Client: The target is a DUF4326 domain-containing protein from Streptomyces, and the binder is a nanobody. Here are the two starting sequences.
Target: MSQTRIQRKRTPGWRLADATTNPLGAVIVSRPSRFGNPFTIKDAIEAEWSDPHSACAEMYGEWLRVGTEGGWFNETYRIGKQAFDRRRVLADLHLLRGKDLACTCPLDKPCHADVLLKLANQPEGVA
Starting binder: QVQLVETGGGLVQAGGSLRLSCVASGGISRRDDFGWFRQAPGKERDFVAGIILAYGFTYYQDSVKGRFTISRDNAKNTVYLQMNSLKPEDTAVYYCKALIYASRSPSDNYDVWGRGTLVTVSS

Predicted starting complex, target first:
Amino acid sequence: MSQTRIQRKRTPGWRLADATTNPLGAVIVSRPSRFGNPFTIKDAIEAEWSDPHSACAEMYGEWLRVGTEGGWFNETYRIGKQAFDRRRVLADLHLLRGKDLACTCPLDKPCHADVLLKLANQPEGVA
Amino acid sequence: QVQLVETGGGLVQAGGSLRLSCVASGGISRRDDFGWFRQAPGKERDFVAGIILAYGFTYYQDSVKGRFTISRDNAKNTVYLQMNSLKPEDTAVYYCKALIYASRSPSDNYDVWGRGTLVTVSS
């Protein structure tokens, strides 16, 4: 079995269960999931990153890795009424282990789901 | 090469206010991040406030929340720290810091520090 990224479609009739052949199932990790990326593509475009998808995925990974230890990132970010909590994501990574992860990003673009796949499937005992 | 210069420090009585300015020169972009740190005598440099402009996030150390506000004036390439309700424990040298990003990747960055400005809060 090999866990992979799935593109979530917004078309009528699309179902997560139809998009995965993984016996462990799949999880949607796009907003408004707790696993959503607070570093949005829209903001990255406005900041003039040359590759907005890559920038958002890298910022998500650094946010989870570093948090506030460097005195720079916040543990919690808000978009509207939704909070994205770094500690909650890290505590809940085990829920993603071995599963396919679905986000709306095109599969040929970097996505925070790639970060989650790597982190959730690390060998046991990795700090 | 980016350079940061802090101004606005000085002596103020407890309960007073100061506004620090950090003027940035060189190649500043909207994706760059800015923050304020402070160092009290005999202590390590501590984070105070930060602004992640690309994503509209501001962040504050708990001890200054509600009293300090970080902001930016894009037209002047200046970042401010408005400090209200100052307490003697706020006495420190305050440093501005920037993270300067290449447009290709957040991993391609370097930080720049200002020289610092002294804030003294008397009781």
């Amino acid at each position: 079995m090999s866990q992979t990224r799935i593109q979530r479609k917004r078309t009528p009739g699309w179902r997560l269960a139809d998009a995965t052949t993984n016996p462990l199932g799949a999880v949607i990790v796009s907003r408004p999931s707790r696993f959503g990326n607070p570093f949005t593509i829209k903001d990255a475009i406005e900041a003039e990153w040359s590759d907005p998808h890559s920038a958002c995925a890298e910022m998500y990974g650094e946010w989870l890795r570093v948090g506030t230890e460097g005195g720079w990132f916040n543990e919690t970010y808000r978009i509207g009424k939704q909070a994205f909590d770094r500690r909650r994501v890290l505590a809940d990574l085990h829920l993603l282990r071995g599963k396919d992860l679905a986000c709306t990003c095109p599969l040929d673009k970097p996505c925070h789901a790639d970060v989650l796949l790597k982190l959730a499937n690390q060998p046991e005992g990795v700090a | 090469q980016v350079q940061l210069v802090e101004t606005g420090g000085g002596l103020v009585q407890a309960g007073g206010s100061l506004r620090l300015s950090c003027v940035a020169s060189g190649g500043i972009s909207r994706r760059d991040d800015f923050g304020w740190f402070r160092q009290a005598p005999g202590k390590e440099r501590d984070f105070v406030a930060g602004i992640i402009l690309a994503y509209g996030f501001t962040y504050y150390q708990d001890s200054v929340k509600g009293r300090f506000t970080i902001s930016r004036d894009n037209a002047k390439n200046t970042v401010y720290l408005q400090m209200n309700s100052l307490k003697p424990e706020d006495t420190a040298v305050y440093y501005c810091k920037a993270l300067i990003y290449a447009s290709r990747s957040p991993s391609d960055n370097y930080d720049v520090w200002g020289r610092g400005t002294l804030v003294t809060v008397s009781s």
How does this design sit on the target?

Consultant: It lays all three CDRs across a surface rich in aromatic residues. In CDR1, R31 lies on target A47 and W49, while D33 hydrogen-bonds to target W72 and packs on it. In CDR2, Y55 covers target F39, D43, A44 and M59, F57 meets P38, F39 and Y77, and Y59 rests on N74. In CDR3, L99 packs on W72, Y101 on W49, and P106 on W49, A55, E58 and M59. S103 bonds to target S50 through its backbone, and S105 and S107 hydrogen-bond to target E58. The structures and binding effects discussed here all come from computation; none has been measured.

Client: That is the baseline, then. Does combining D33P, L99I and P106V sacrifice binding strength?

Consultant: Yes, the prediction is that strength is sacrificed, so the baseline stays. D33 and L99 both work against target W72, and P106 fills a patch around W49, A55, E58 and M59. The model cannot place the new side chains reliably, so no replacement contacts can be read. One possible reason is that proline at 33 stiffens the CDR1 backbone.

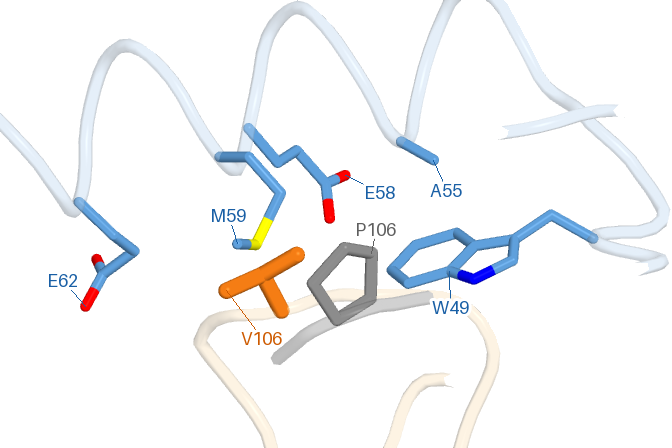
P106V, with the old side chain in gray, the new one in orange and target residues W49, A55, E58, M59 and E62 in blue. Throughout, dashed lines are the polar contacts of just the one model drawn; some don't hold up in repeat predictions, and the text doesn't count them.

Client: Is the G35P, Y55F, P106T variant a stronger binder?

Consultant: No, it is predicted to be weaker. G35 sits in CDR1 at the fringe of target W72, Y55 covers F39, D43, A44 and M59, and P106 packs near W49 and M59. None of the three new residues gets a dependable position. Proline in place of flexible glycine may disturb CDR1, but the three mutations can't be separated. The baseline is unchanged.

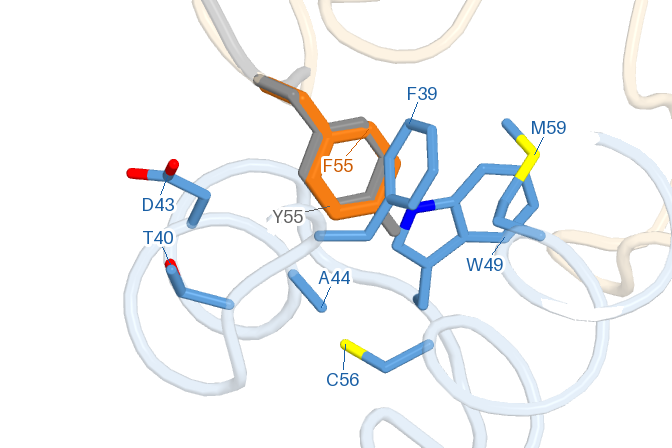
Y55F, shown with target residues F39, T40, D43, A44, W49, C56 and M59.

Client: Were the binder to carry R31Y, A54N and Y55L, how would it fare against the baseline?

Consultant: Likely much worse, by the model's estimate. R31 gives up its place on target A47 and W49, A54 its light touch on D43, A47 and W49, and Y55 its broad contact with F39, D43, A44 and M59. Nothing trustworthy replaces them. Leucine has no aromatic ring to set against F39, which may be part of the cost. The baseline holds.

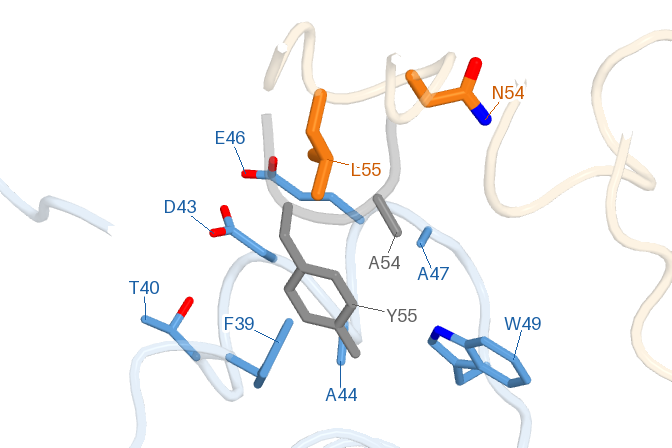
Y55L and A54N, laid onto the earlier design's pose, with target residues F39, T40, D43, A44, E46, A47 and W49.

Client: Does the trio R31T, L99F and S107W sacrifice binding strength?

Consultant: Yes, a loss of strength is expected, and the trio is dropped. R31 had packed on target A47 and W49, L99 on W72, and S107 had bonded to E58 through both its backbone and its side chain. The variant's pose is too uncertain to show what follows. Tryptophan is far bulkier than serine and lacks its hydroxyl, so it probably suits the spot beside E58 poorly.

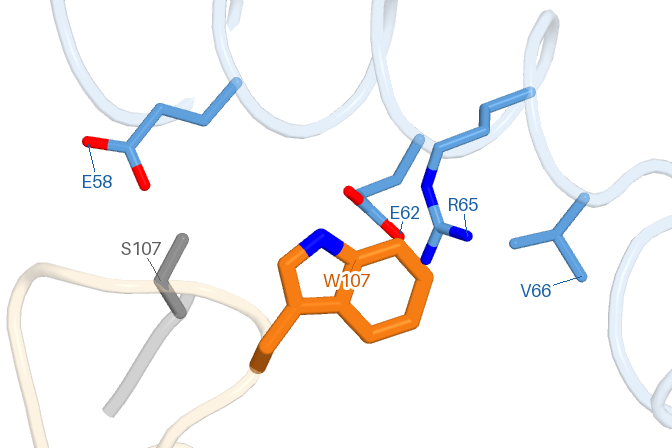
S107W, laid onto the earlier design's pose, with target residues E58, E62, R65 and V66.

Client: Is the variant with F57D, S105V and S107R a stronger binder?

Consultant: No, it is predicted to be far weaker. F57 is the CDR2 ring on target P38, F39 and Y77, while S105 and S107 supply the hydrogen bonds to E58. All three new residues lack a reliable placement. A likely factor is aspartate's negative charge, a poor substitute for an aromatic ring on that largely nonpolar patch. The baseline remains the starting design.

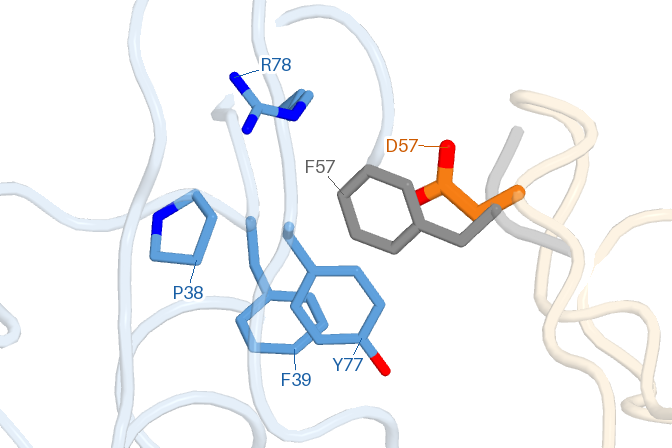
F57D, laid onto the earlier design's pose, with target residues P38, F39, Y77 and R78.

Client: Suppose the binder carried D33N, Y55F and F57Y. How would it compare?

Consultant: Likely far better, according to the prediction, so all three mutations are carried forward. N33 still packs on target W72 but loses D33's hydrogen bond. F55 keeps the contacts of Y55 and adds C56. Y57 stays on P38, F39 and Y77 and gains a hydrogen bond to the backbone of P38. That bond may help, since tyrosine offers a hydroxyl that phenylalanine lacks. Elsewhere, R30 now packs on target A47 and Y59 on G71, while F37 lets go of W72. The credit belongs to the set, not to any one member.

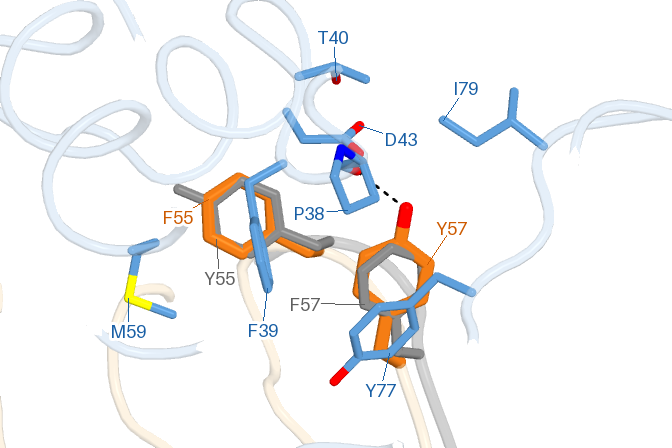
Y55F and F57Y, with target residues P38, F39, T40, D43, M59, Y77 and I79.

Client: On this new baseline, does adding R30K, G35R and Y57Q sacrifice strength?

Consultant: Yes, and heavily, in the model's view. R30 had hydrogen-bonded to the backbone of target E46 and packed on A47, G35 had only grazed W72, and Y57 had held P38, F39 and Y77. The new contacts can't be resolved. Glutamine is polar but has no ring for the aromatic patch, a plausible contributor. The baseline is kept.

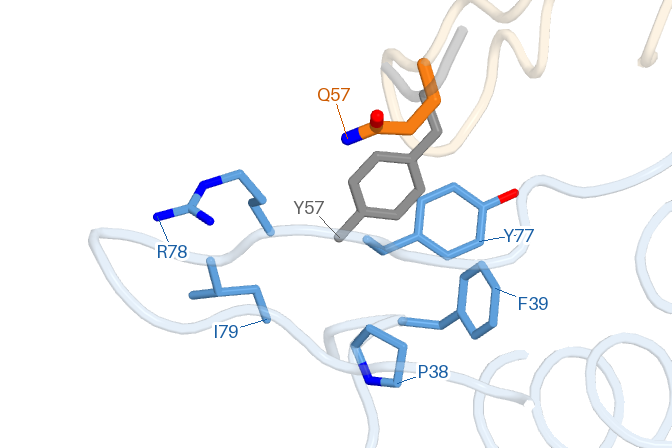
Y57Q, with target residues P38, F39, Y77, R78 and I79.

Client: Is the Y59F, L99G, Y101I variant a stronger binder?

Consultant: No, much weaker is the prediction. Y59 had been lying on target T68, G71, F73 and N74, L99 on W72, and Y101 on W49. The model settles on no clear arrangement for their replacements. Glycine has no side chain to offer W72, which may well matter, though the trio can't be untangled. None of it is carried forward.

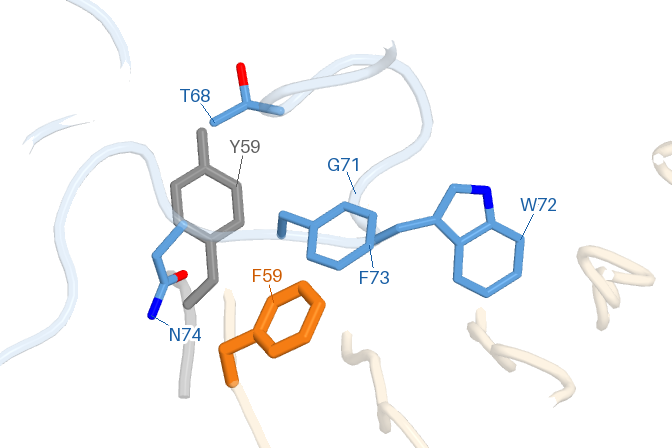
Y59F, with target residues T68, G71, W72, F73 and N74.

Client: How would R31G, Y57F and A102S fare together?

Consultant: Likely far worse than the baseline, on the computed ranking. R31 had packed on target A47 and W49 and bonded to the backbone of E48, and A102 had lightly touched W49. Y57F restores the starting residue, which has no hydroxyl to bond with the backbone of P38. That loss may contribute, as may the loss of arginine's whole side chain. No variant contact is dependable, and Y57 stays.

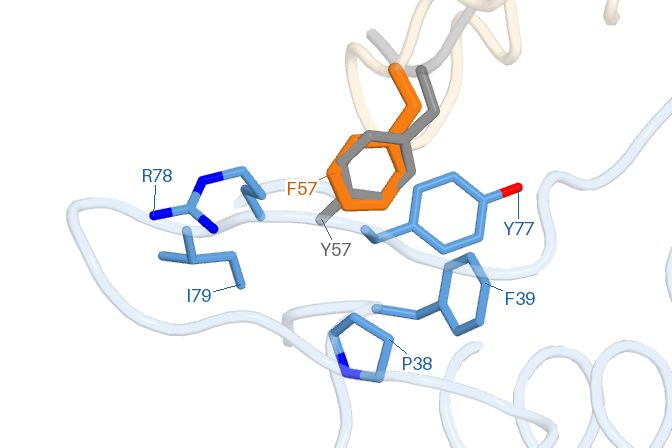
Y57F, with target residues P38, F39, Y77, R78 and I79.

Client: Does the set F34Y, Y57H and A102R sacrifice binding strength?

Consultant: Yes, a large loss is predicted. F34 and A102 had been marginal, near target W72 and W49 respectively, whereas Y57 held P38, F39 and Y77. Where the new side chains would rest is unclear. Histidine keeps a ring, but a smaller and more polar one, so it may cover that patch less well. The baseline is untouched.

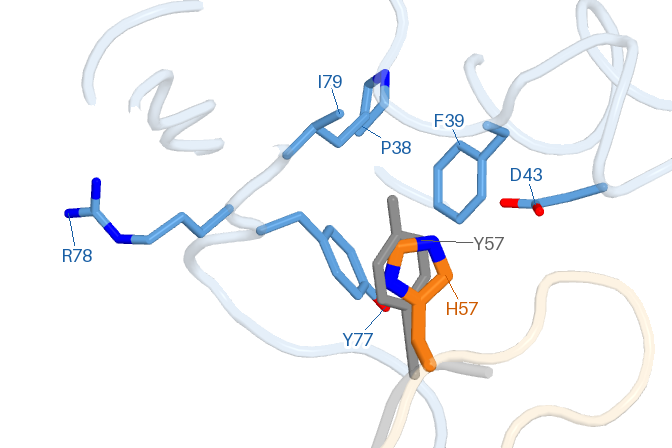
Y57H, with target residues P38, F39, D43, Y77, R78 and I79.

Client: Is the variant with R30F, K97L and S103M a stronger binder?

Consultant: No, it is modelled as far weaker. R30 loses its hydrogen bond to the backbone of target E46, K97 had only brushed W72, and S103 had bonded to S50 through its own backbone. The variant's contacts can't be trusted. Phenylalanine's side chain cannot form a hydrogen bond like arginine's, one possible reason. All three are set aside.

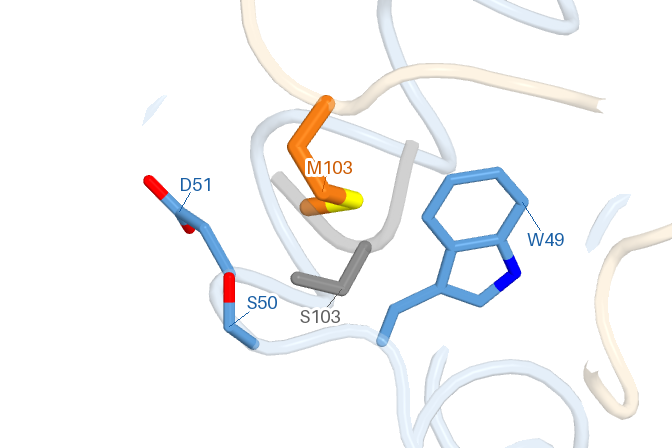
S103M, laid onto the earlier design's pose, with target residues W49, S50 and D51.

Client: Were the binder to carry F55L, K97H and R104K, what then?

Consultant: Likely much worse, the prediction says. F55 had packed on target F39, D43, A44, C56 and M59, while K97 and R104 made only slight contact, with W72 and with W49, S50 and D51. No firm new contacts emerge. Leucine again removes the ring facing F39, which could explain some of the drop. F55 stays in the baseline.

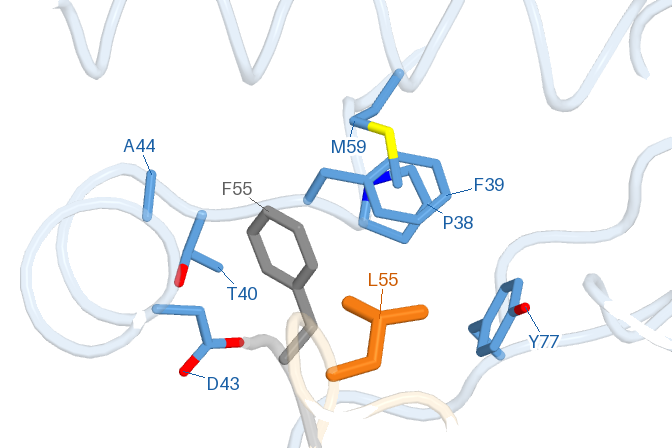
F55L, with target residues P38, F39, T40, D43, A44, M59 and Y77.

Client: Does G35D with F55L and T58N sacrifice strength?

Consultant: Yes, severely, by prediction. G35 and T58 had sat at the edges of target W72 and N74, and F55 at the center of its patch. The model is again unsure of the pose. Aspartate brings charge and bulk where glycine had neither, perhaps adding to the loss of F55's ring. The baseline doesn't move.

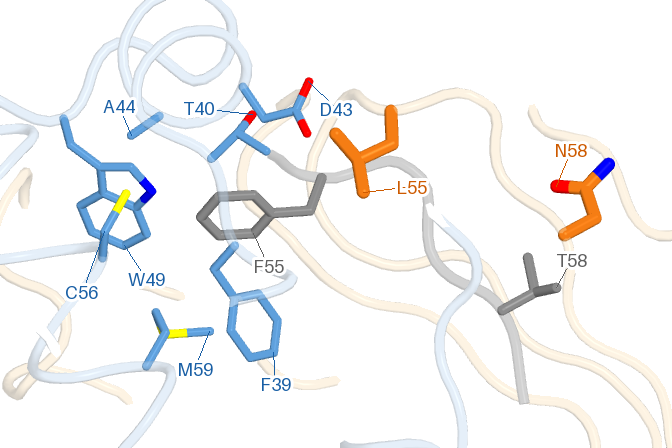
F55L and T58N, with target residues F39, T40, D43, A44, W49, C56 and M59.

Client: Is the R31H, F34W, Y101F variant a stronger binder?

Consultant: No, it is predicted to be far weaker, though here some contacts can be read. H31 bonds to the backbone of target A47 and still packs on W49, but R31's bond to the E48 backbone is gone. F101 keeps W49, and W34 finds no steady partner. Elsewhere, S103 loses its bonds to S50 and Y59 its contact with T68. Tryptophan's extra bulk at 34 may disturb the neighboring loops. The baseline is retained.

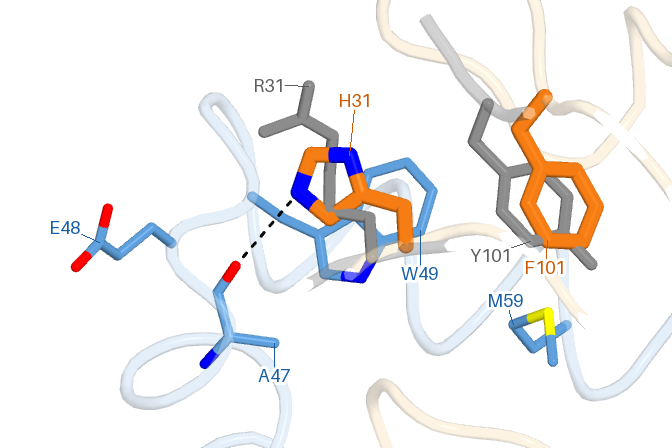
R31H and Y101F, with target residues A47, E48, W49 and M59.

Client: How would F34L, Y59F and K97V fare together?

Consultant: Likely better than the baseline, by a plain margin in the predictions, so all three are carried forward. L34 and V97 still only skim target W72, as their predecessors did. F59 keeps T68 and G71, trades F73 and N74 for W72, and F47 in the framework also reaches W72. Losing tyrosine's hydroxyl may suit the nonpolar contact with W72, but the three mutations were not separated.

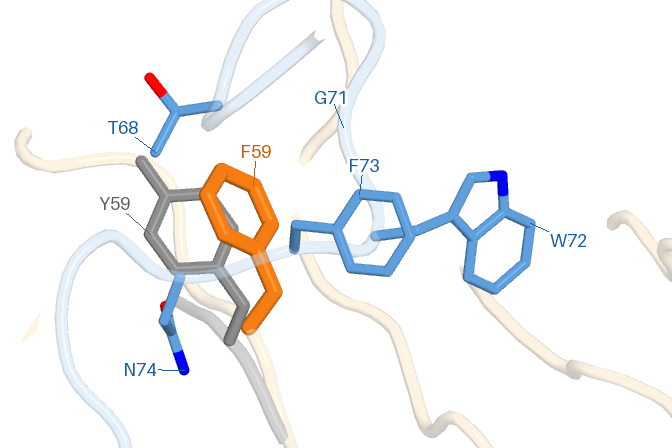
Y59F, with target residues T68, G71, W72, F73 and N74.

Client: Does putting N33F, L34Y and S105R on that baseline sacrifice strength?

Consultant: Yes, a large loss is predicted. N33 had packed on target W72, L34 had barely reached it, and S105 had hydrogen-bonded to E58. The replacements have no credible placement. Arginine's charge should attract E58, so charge doesn't explain the loss; its size might. The baseline keeps N33, L34 and S105.

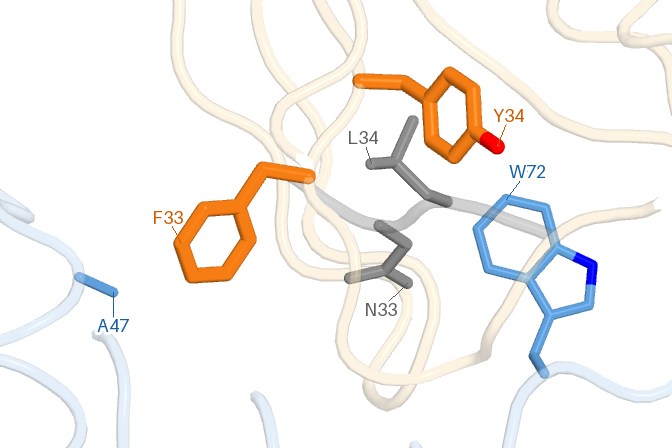
N33F and L34Y, with target residues A47 and W72.

Client: Is the A54Q, L99W, S105R variant a stronger binder?

Consultant: No, far weaker, according to the model. A54 had lightly touched target D43, A47 and W49, L99 had packed on W72, and S105 had bonded to E58. No new contact is resolved. All three side chains are larger than those they replace, and crowding is a reasonable suspicion. The baseline is unchanged.

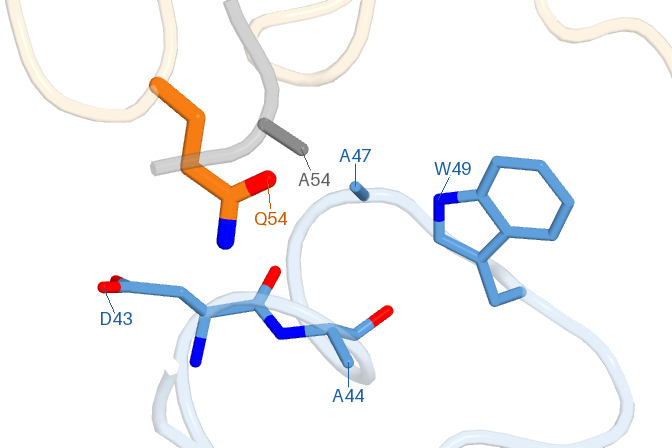
A54Q, with target residues D43, A44, A47 and W49.

Client: Which design ends up best, and what does it carry?

Consultant: The best is the baseline with D33N, F34L, Y55F, F57Y, Y59F and K97V, predicted to bind far more strongly than the start.
Final binder: QVQLVETGGGLVQAGGSLRLSCVASGGISRRDNLGWFRQAPGKERDFVAGIILAFGYTFYQDSVKGRFTISRDNAKNTVYLQMNSLKPEDTAVYYCVALIYASRSPSDNYDVWGRGTLVTVSS

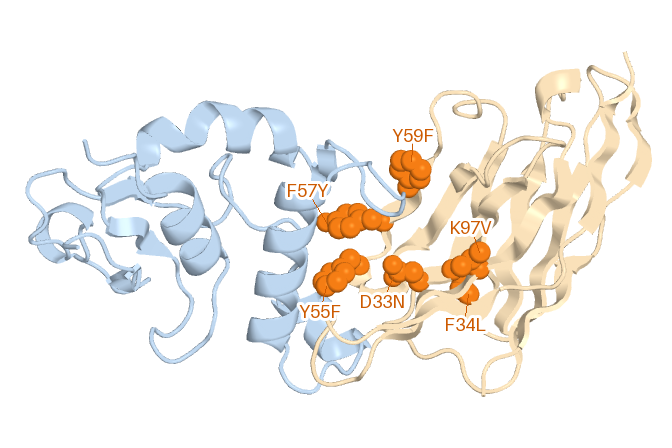
The whole final complex, target in pale blue and binder in pale orange, with the side chains that differ from the start as orange spheres.

Client: What does this target want from a binder?

Consultant: The predictions favor aromatic side chains along CDR2. Position 55 wants a ring on target F39, D43, A44, C56 and M59; phenylalanine serves in the final design, and leucine appears only in losing sets. Position 57 favors tyrosine, which pairs a ring on P38, F39 and Y77 with a bond to the P38 backbone. Aspartate, glutamine, histidine and phenylalanine all fell short there, always in company. At 59, phenylalanine fits the final design, though it also appeared in one losing set.

Around target W72, asparagine at 33 and leucine at 99 are favored, and 34 and 97 accept leucine and valine. Arginines at 30 and 31 suit the stretch from E46 to W49, where every substitute tried came in a losing set. In CDR3, the predictions favor keeping Y101 on W49, S103 on S50, P106 on its mixed patch, and the small serines 105 and 107 beside E58.

What to avoid, then, is charge or lost aromaticity at 57, leucine at 55, and bulk at 35, 54, 105 and 107. Because mutations always came in threes, each of these is a lean rather than a proven rule.